The target is a polyketide cyclase/dehydrase/lipid transport protein from Blastococcus colisei.

Target sequence: MAAEETVRCTNAAGFSVAHPADWSVNRGDVLPGCSWFAAEPFTVPEASDVRLADITLSVQPGTDLFARWPDEIARSTVEVGGRPALRVEQVTGPGFYPEGTPITTYVVDLGPARDGDEVLVADTVGLPGSDHDRNVEVLDAMMASLALDGAGRV

Starting minibinder: GVYLELEFESDKTPEEVLEELEKIIKDFNGDLEEFLIDFIAKNLGYKEEDLEVKVGETPKGKFGILAFFDNEEDAKKFVKLFKKFIKENQ

Here is the predicted structure of the unmutated complex.
Amino acid sequence: MAAEETVRCTNAAGFSVAHPADWSVNRGDVLPGCSWFAAEPFTVPEASDVRLADITLSVQPGTDLFARWPDEIARSTVEVGGRPALRVEQVTGPGFYPEGTPITTYVVDLGPARDGDEVLVADTVGLPGSDHDRNVEVLDAMMASLALDGAGRV
Amino acid sequence: GVYLELEFESDKTPEEVLEELEKIIKDFNGDLEEFLIDFIAKNLGYKEEDLEVKVGETPKGKFGILAFFDNEEDAKKFVKLFKKFIKENQ
């Protein structure tokens, strides 16, 4: 068994996660830190209108994300950071991604915030050439490590 | 080869983002996908018939651009050139 070294990073939206120490994480110059995670160095600079990462985390408004998703093949209810959460698997049909693209997404119910209920959406998209099995393992471990520091108290 | 996804992180709807991008390219005769195919072909030397480009709403409800490149260096060049183009034509 290899002892996989992890480090913890904190997102200003009020959560922290542990990720592999040798993965790249966005600096937080544009997006909140702890939003982009990749096994390799990022190929482009961080930007609010560009997304290029193996795993992404973002806090979003609202309960609509718990509705059934297109092309959903599996769903389970889990607990993440002491909160109710869904783990959703999709395999896409024809559309934006190539047909047959697997997607794993966690939606974590963060509860009330200043402007209504919020959710954490954490996902990985298995585009051809990516190591989707590895990315799902890392995503699962990140979610198992999630803590709602400070924000969970308010 | 590698896929590059651009996802526009914005409080704007996918339709609003598309409208803004189409204003920037309005001198081009064609839609955004046709523009991107032409842009990649001209700036990176791809043949238009070999290009795989998709624009539209991602499964998460955001506006996205998806393109396939022979290698990571081409994807990096595309992002640099496209973002420069957008900035210069706003």

Every structure and binding outcome here is computed rather than measured.

## Leu66→Ile

The binder's Leu66, on strand 3, packs against the target's Phe96, Tyr97 and Leu127. Leu66→Ile has no predicted effect on binding. Isoleucine keeps the same partners, so this hydrophobic patch seems to accept either shape. The starting design remains the current lead.

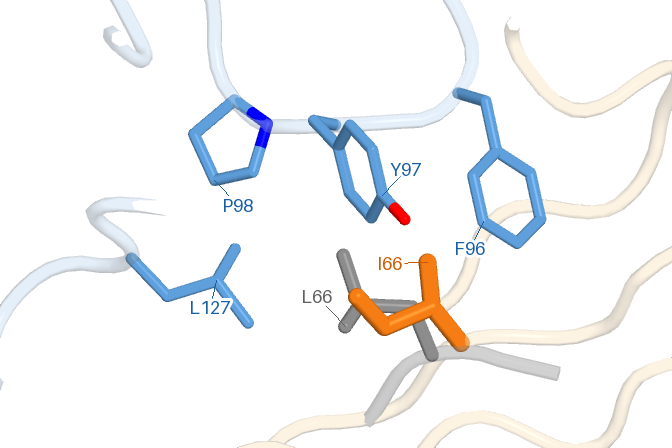
Leu66→Ile beside the target's Phe96, Tyr97, Pro98 and Leu127, with the old side chain gray, the new one orange and target residues blue. The close-ups each come from a single predicted structure, whose polar contacts are dashed; the text counts only contacts that most of the models share.

## Lys54→Met + Gly64→Ala

The binder's Lys54, on strand 2, rests on the target's Phe96, which Gly64 on strand 3 only grazes. The predicted verdict on the pair is unchanged binding. Both new side chains pack on Phe96, and the binder's Leu6 picks up the target's Asp49. Lysine's aliphatic stem may already do what methionine can. Neither change is kept.

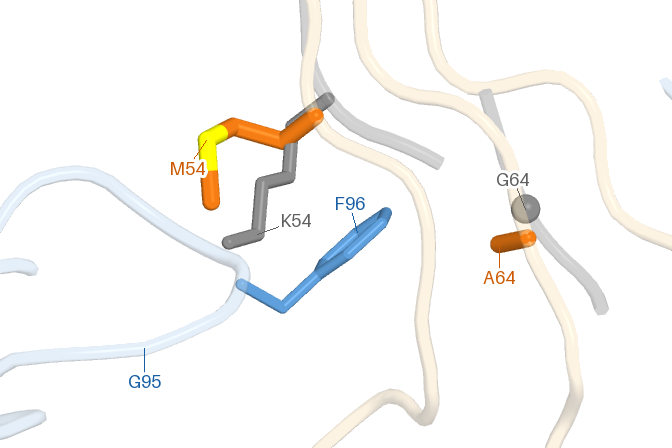
Lys54→Met + Gly64→Ala near the target's Gly95 and Phe96.

## Glu5→Trp

On binder strand 1, Glu5 forms a salt bridge with the target's Arg51, packs on Phe96 and Tyr97, and hydrogen-bonds to Tyr97. Predicted binding deteriorates sharply after Glu5→Trp, and the change is dropped. The binder can no longer be placed with confidence, so there are no new contacts to read. A rigid indole is probably too bulky for this spot.

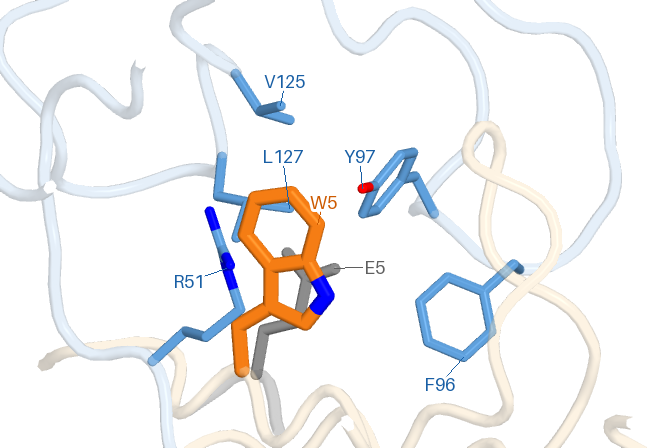
Glu5→Trp among the target's Arg51, Phe96, Tyr97, Val125 and Leu127.

## Leu66→Ala

This variant shortens the binder side chain that lies against the target's Phe96, Tyr97 and Leu127. Leu66→Ala is predicted to be strongly unfavorable, with no reliable docked arrangement. Since isoleucine is tolerated, the likely requirement is hydrophobic volume that a methyl group cannot supply. Leucine stays.

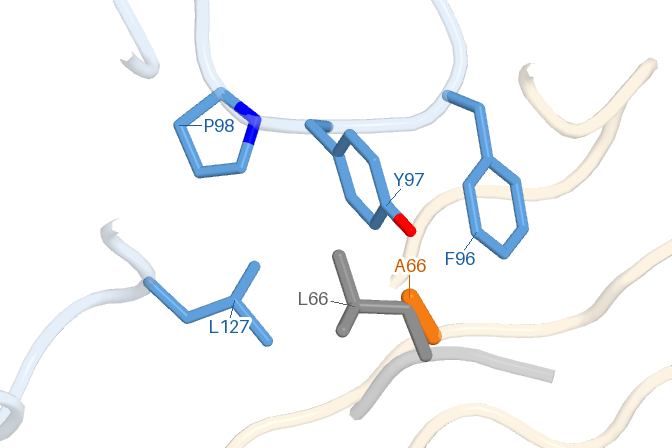
Leu66→Ala with the target's Phe96, Tyr97, Pro98 and Leu127.

## Leu6→Glu

Leu6, on binder strand 1, packs on the target's Val50. The computed verdict on Leu6→Glu is reduced binding. Glutamate gives up Val50 and lies against the target's Asp49, trading a hydrophobic contact for what is probably charge repulsion. The starting design is still the current lead.

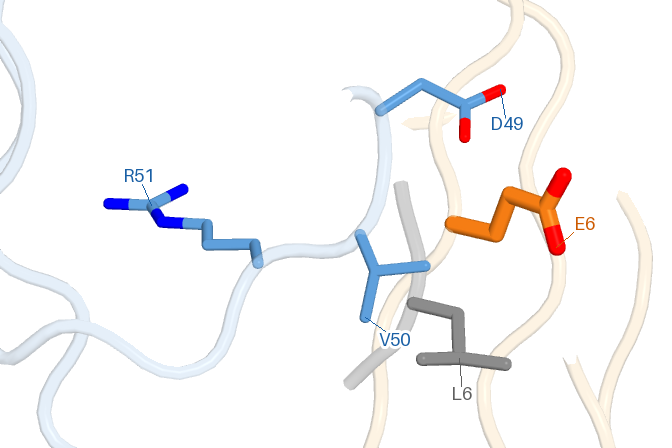
Leu6→Glu beside the target's Asp49, Val50 and Arg51.

## Glu5→Arg + Lys60→Leu

The binder's Glu5 bridges to the target's Arg51 and touches Phe96 and Tyr97. Lys60, in a binder loop, pairs with the target's Asp123 but sits close to the like charge of Arg51. Predicted binding remains comparable after both changes, and this variant is set aside.

Arg5 makes a backbone hydrogen bond with Arg51, packs on Arg51, Tyr97 and Val125, and still hydrogen-bonds to Tyr97, but it now puts its own positive charge beside Arg51. Leu60 reaches the target's Trp69 and Val121, while the binder's Leu66 loses Leu127. Gains and losses may be cancelling.

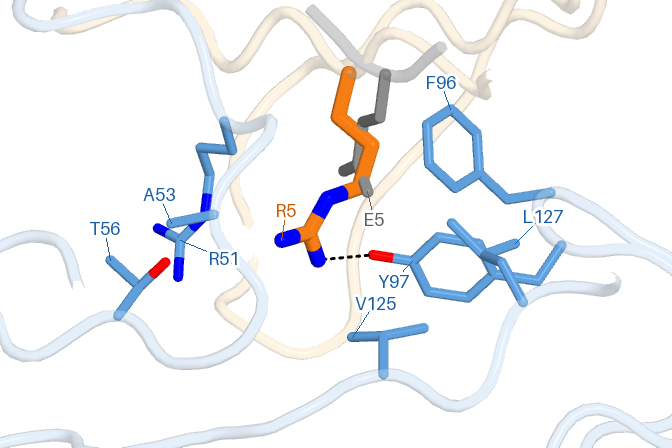
Glu5→Arg amid target residues including Arg51, Phe96, Tyr97 and Val125.

## Lys60→Leu + Lys76→Thr

Here the replacement of the binder's Lys60, between the target's Arg51 and Asp123, accompanies a change to Lys76, which rests on the target's Thr43 from helix 3. The combination is predicted to be favorable and becomes the current lead.

Leu60 packs on the target's Leu65, Trp69 and Val121, and Thr76 on Pro45. Elsewhere the binder's Pro59 meets Trp69, its Lys62 hydrogen-bonds to Gln60, and its Glu72 to the Thr43 backbone. Filling a hydrophobic patch and relieving repulsion from Arg51 could outweigh the lost salt bridge, but neither change is tested alone, so the credit belongs to the pair.

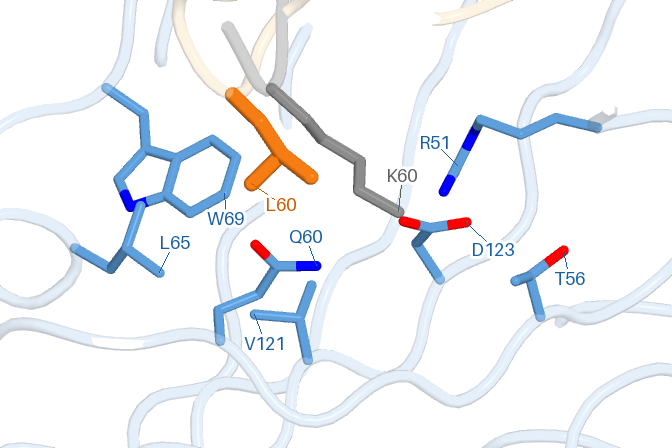
Lys60→Leu amid target residues including Arg51, Leu65, Trp69, Val121 and Asp123.

## Glu73→Phe

Glu73, on binder helix 3, has no consistent partner on the target. The modelled verdict on Glu73→Phe is unchanged binding. The ring only brushes the target's Thr43, presumably burying too little surface to matter, and the change is not carried forward.

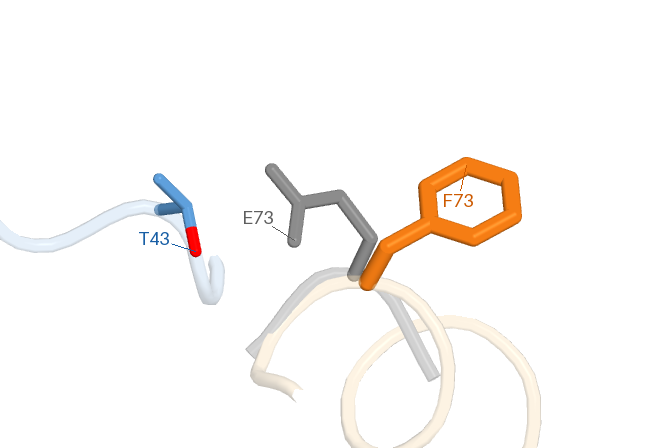
Glu73→Phe near the target's Thr43.

## Glu5→Met + Val79→Ile

In the current lead, Glu5 has a backbone hydrogen bond and a salt bridge to the target's Arg51, a hydrogen bond to Tyr97, and packing against both and Phe96. The binder's Val79, on helix 3, touches the target's Val50. Predicted binding remains comparable with these changes, and neither is kept.

Met5 retains the backbone bond and packing without the polar side-chain interactions. Ile79 stays on Val50, and the binder's Glu72 gains a bond to the target's Val44 backbone. Taken with the arginine and tryptophan variants, this suggests that a slender, flexible side chain matters more than charge at position 5, though partner changes could hide a cost.

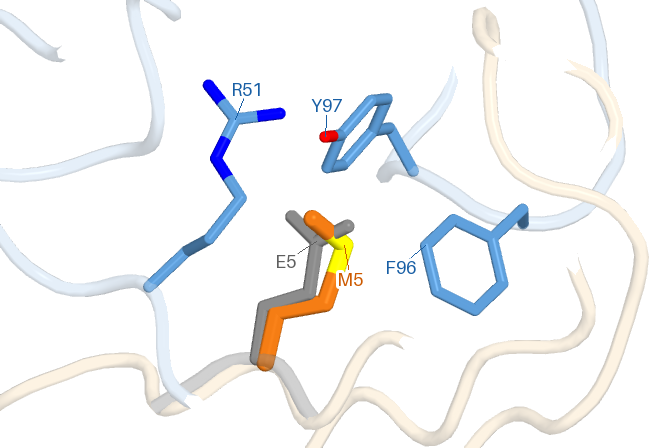
Glu5→Met against the target's Arg51, Phe96 and Tyr97.

## Glu72→Gln

The binder's Glu72, on helix 3, hydrogen-bonds to the target's Thr43, including its backbone, and packs on Thr43 and Val44. Glu72→Gln is favorable in the prediction and joins the current lead.

Glutamine keeps those interactions, extends the backbone bonding to Pro41 and Val44, and packs on the target's Leu52. The likely reason is that an amide can donate hydrogen bonds as well as accept them, so it can satisfy loop carbonyls that a carboxylate cannot.

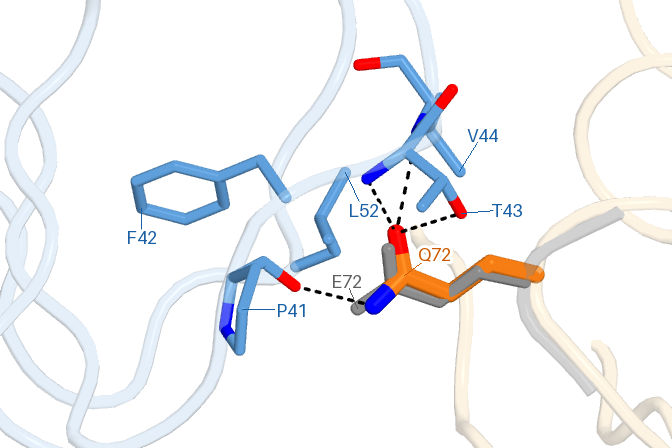
Glu72→Gln beside the target's Pro41, Phe42, Thr43, Val44 and Leu52.

## Leu4→Ile

Leu4, on binder strand 1, makes only glancing contact with the target's Val50, Arg51 and Leu52. The predicted verdict on Leu4→Ile is reduced binding, so leucine stays.

Isoleucine packs on Val50 and Leu52, and the binder's Lys83 reaches the target's Ala47. However, the binder's Glu5 and Glu7 stop packing on Arg51, and Gln72 loses a hydrogen bond to Thr43. Closer contact here may nudge the binder off more useful interactions nearby.

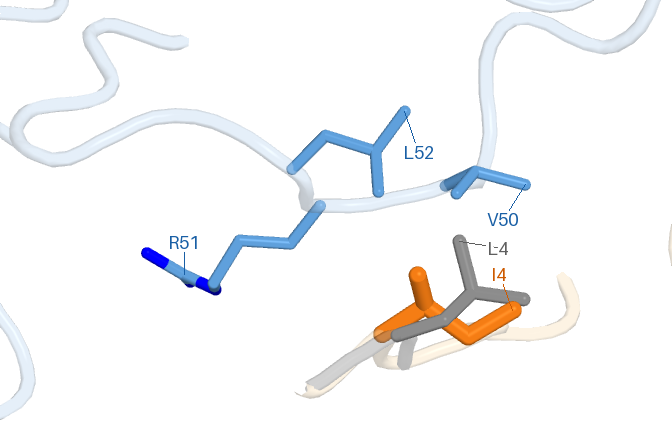
Leu4→Ile next to the target's Val50, Arg51 and Leu52.

## Tyr3→Pro + Lys62→Arg

The binder's Tyr3, on strand 1, lies on the target's Leu127 and Pro128, while Lys62, on strand 3, hydrogen-bonds to the target's Gln60. Computed binding deteriorates after these changes, and both are dropped.

Pro3 holds only Leu127, and Arg62 finds no steady partner. The binder's Phe68 picks up Pro128, but Glu7 loses its packing on Arg51 and Leu60 comes off Trp69. Proline removes an aromatic surface and may distort the strand, although its effect cannot be separated from that of the arginine.

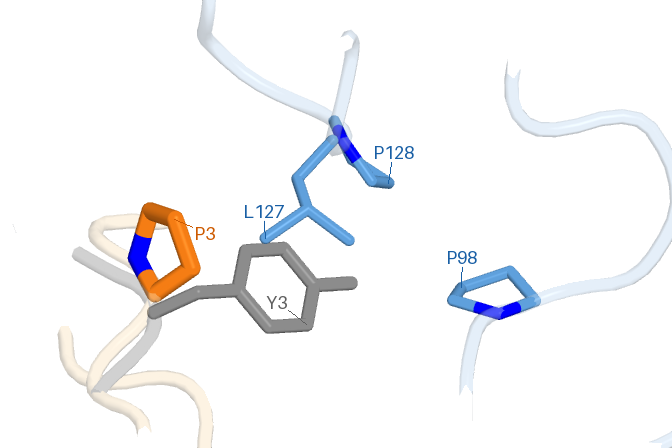
Tyr3→Pro by the target's Pro98, Leu127 and Pro128.

## Leu6→Trp

The binder's Leu6 now packs on the target's Asp49 and Val50. Leu6→Trp is predicted to be unfavorable and is not kept.

The indole retains both contacts and hydrogen-bonds to Asp49, while the binder's Leu4 gains packing on Val50 and Lys83 on Ala47. Against that, Glu7 no longer packs on Arg51, and Gln72 loses packing and a hydrogen bond at Thr43. The larger ring probably fits only by shifting its surroundings.

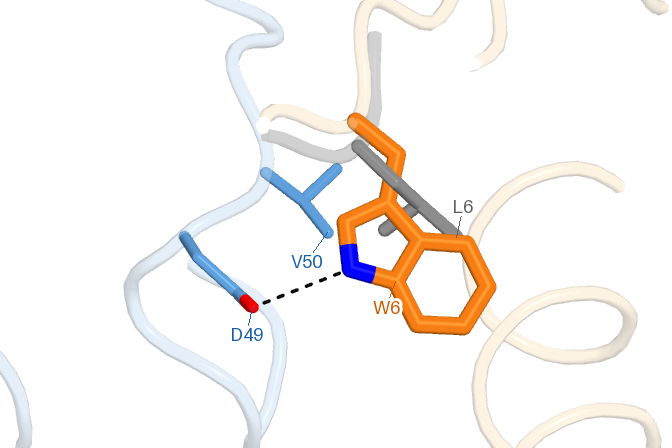
Leu6→Trp against the target's Asp49 and Val50.

## Pro59→His

Pro59, next to Leu60 in the binder loop, packs on the target's Trp69 and Tyr97. The computed verdict on Pro59→His is improved binding, and this variant becomes the current lead.

His59 hydrogen-bonds to Tyr97 through both backbone and side chain, bonds to Asp123, and packs on Tyr97 and Ile103. The binder's Tyr3 also regains the target's Pro98. Proline has neither a backbone NH nor a polar side chain, so histidine plausibly satisfies groups it could not, more than repaying the lost Trp69 contact.

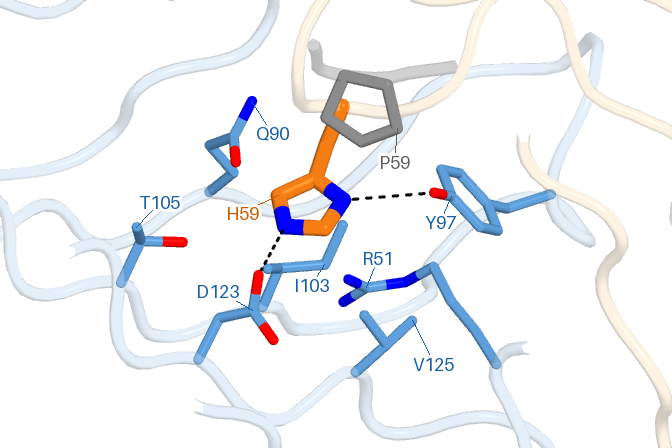
Pro59→His amid target residues including Tyr97, Ile103 and Asp123.

## Gln72→Tyr

The binder's Gln72 hydrogen-bonds along the target's backbone at Pro41, Thr43 and Val44, and packs on Thr43, Val44 and Leu52. Predicted binding deteriorates after Gln72→Tyr. Only the Leu52 contact survives, which suggests that a rigid phenol cannot reproduce the amide's bonding geometry. Glutamine stays.

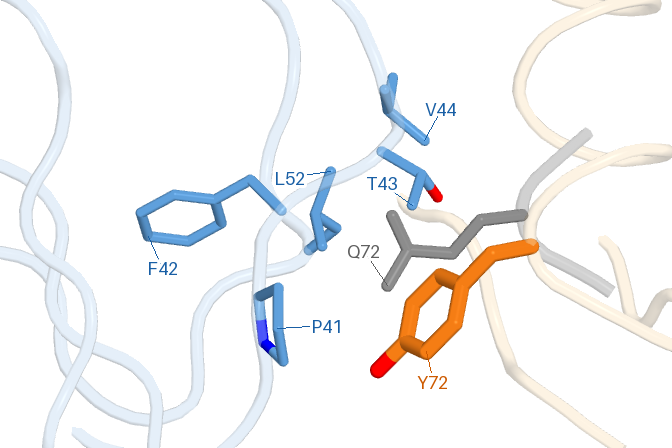
Gln72→Tyr with the target's Pro41, Phe42, Thr43, Val44 and Leu52.

## Gly64→Asp + Gln72→Ser

The binder's Gly64 just skims the target's Phe96, while Gln72 grips the loop from Pro41 to Val44. Together, the changes are predicted to be strongly unfavorable, and the current lead stands.

Asp64 lies against Phe96, and Ser72 bonds and packs only with Thr43. The binder's Glu7 gains packing on Asp49, but Leu6 loses Val50 and His59 its backbone bond to Tyr97. Serine is probably too short to span the loop, and a carboxylate likely suits the aromatic patch poorly. Either or both could be responsible.

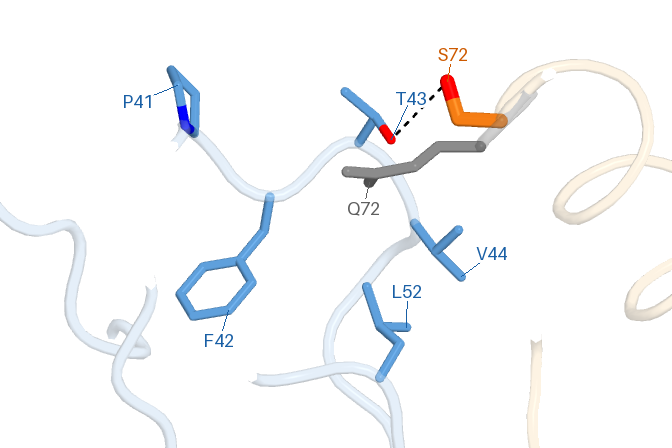
Gln72→Ser near the target's Pro41, Phe42, Thr43, Val44 and Leu52.

## Leu4→Phe

The binder's Leu4 still touches the target's Val50, Arg51 and Leu52 only lightly. The predicted verdict on Leu4→Phe is reduced binding, and the change is dropped.

The ring packs on Val50 and Leu52, and the binder's Lys83 again reaches Ala47, but Gln72 loses its bond to the Pro41 backbone, along with packing and a hydrogen bond at Thr43. As with isoleucine, tighter packing here seems to come at the expense of Gln72.

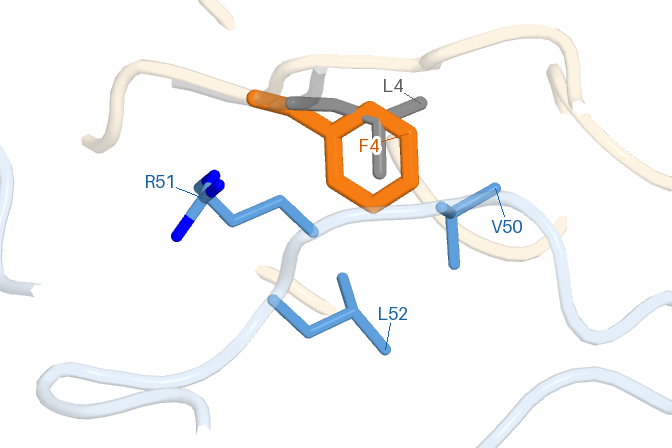
Leu4→Phe beside the target's Val50, Arg51 and Leu52.

## What the target asks of a binder

The best design carries Pro59→His + Lys60→Leu + Glu72→Gln + Lys76→Thr. It is predicted to bind far better than the starting design, with a confidently modelled interface.

Final sequence: GVYLELEFESDKTPEEVLEELEKIIKDFNGDLEEFLIDFIAKNLGYKEEDLEVKVGETHLGKFGILAFFDNQEDATKFVKLFKKFIKENQ

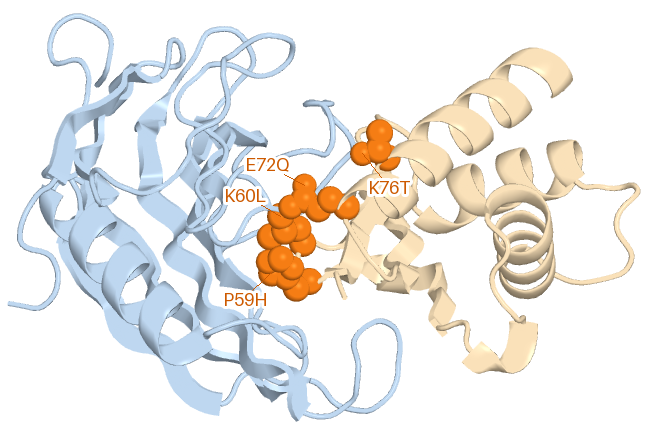
The final complex, with the target pale blue, the binder pale orange and side chains that differ from the start as orange spheres.

The predictions favor a binder whose first strand pairs with the target's backbone, Glu5 with Arg51 and Glu7 with Asp49, supported by salt bridges from both glutamates to Arg51 and from the binder's Lys83 to Asp49. Position 5 appears to need a slender side chain, and leucine does best of those tried at positions 4 and 6. The target's Phe96, Tyr97 and Leu127 call for a substantial aliphatic residue at binder position 66, with Tyr3 covering Pro98, Leu127 and Pro128 alongside.

The clearest predicted gains come from matching hydrogen-bond partners: histidine at binder position 59 for the target's Tyr97 and Asp123, and glutamine at 72 for the backbone from Pro41 to Val44. Leu60 against the target's Trp69 and Val121 and Thr76 against Pro45 are favored as a pair.

The predictions argue against tryptophan at binder positions 5 and 6, an acid at 6 beside the target's Asp49, shrinking Leu66 to alanine, and giving up the amide at 72. Extra packing from position 4 is also disfavored, apparently because it disturbs the hydrogen bonds to the target's Thr43 loop.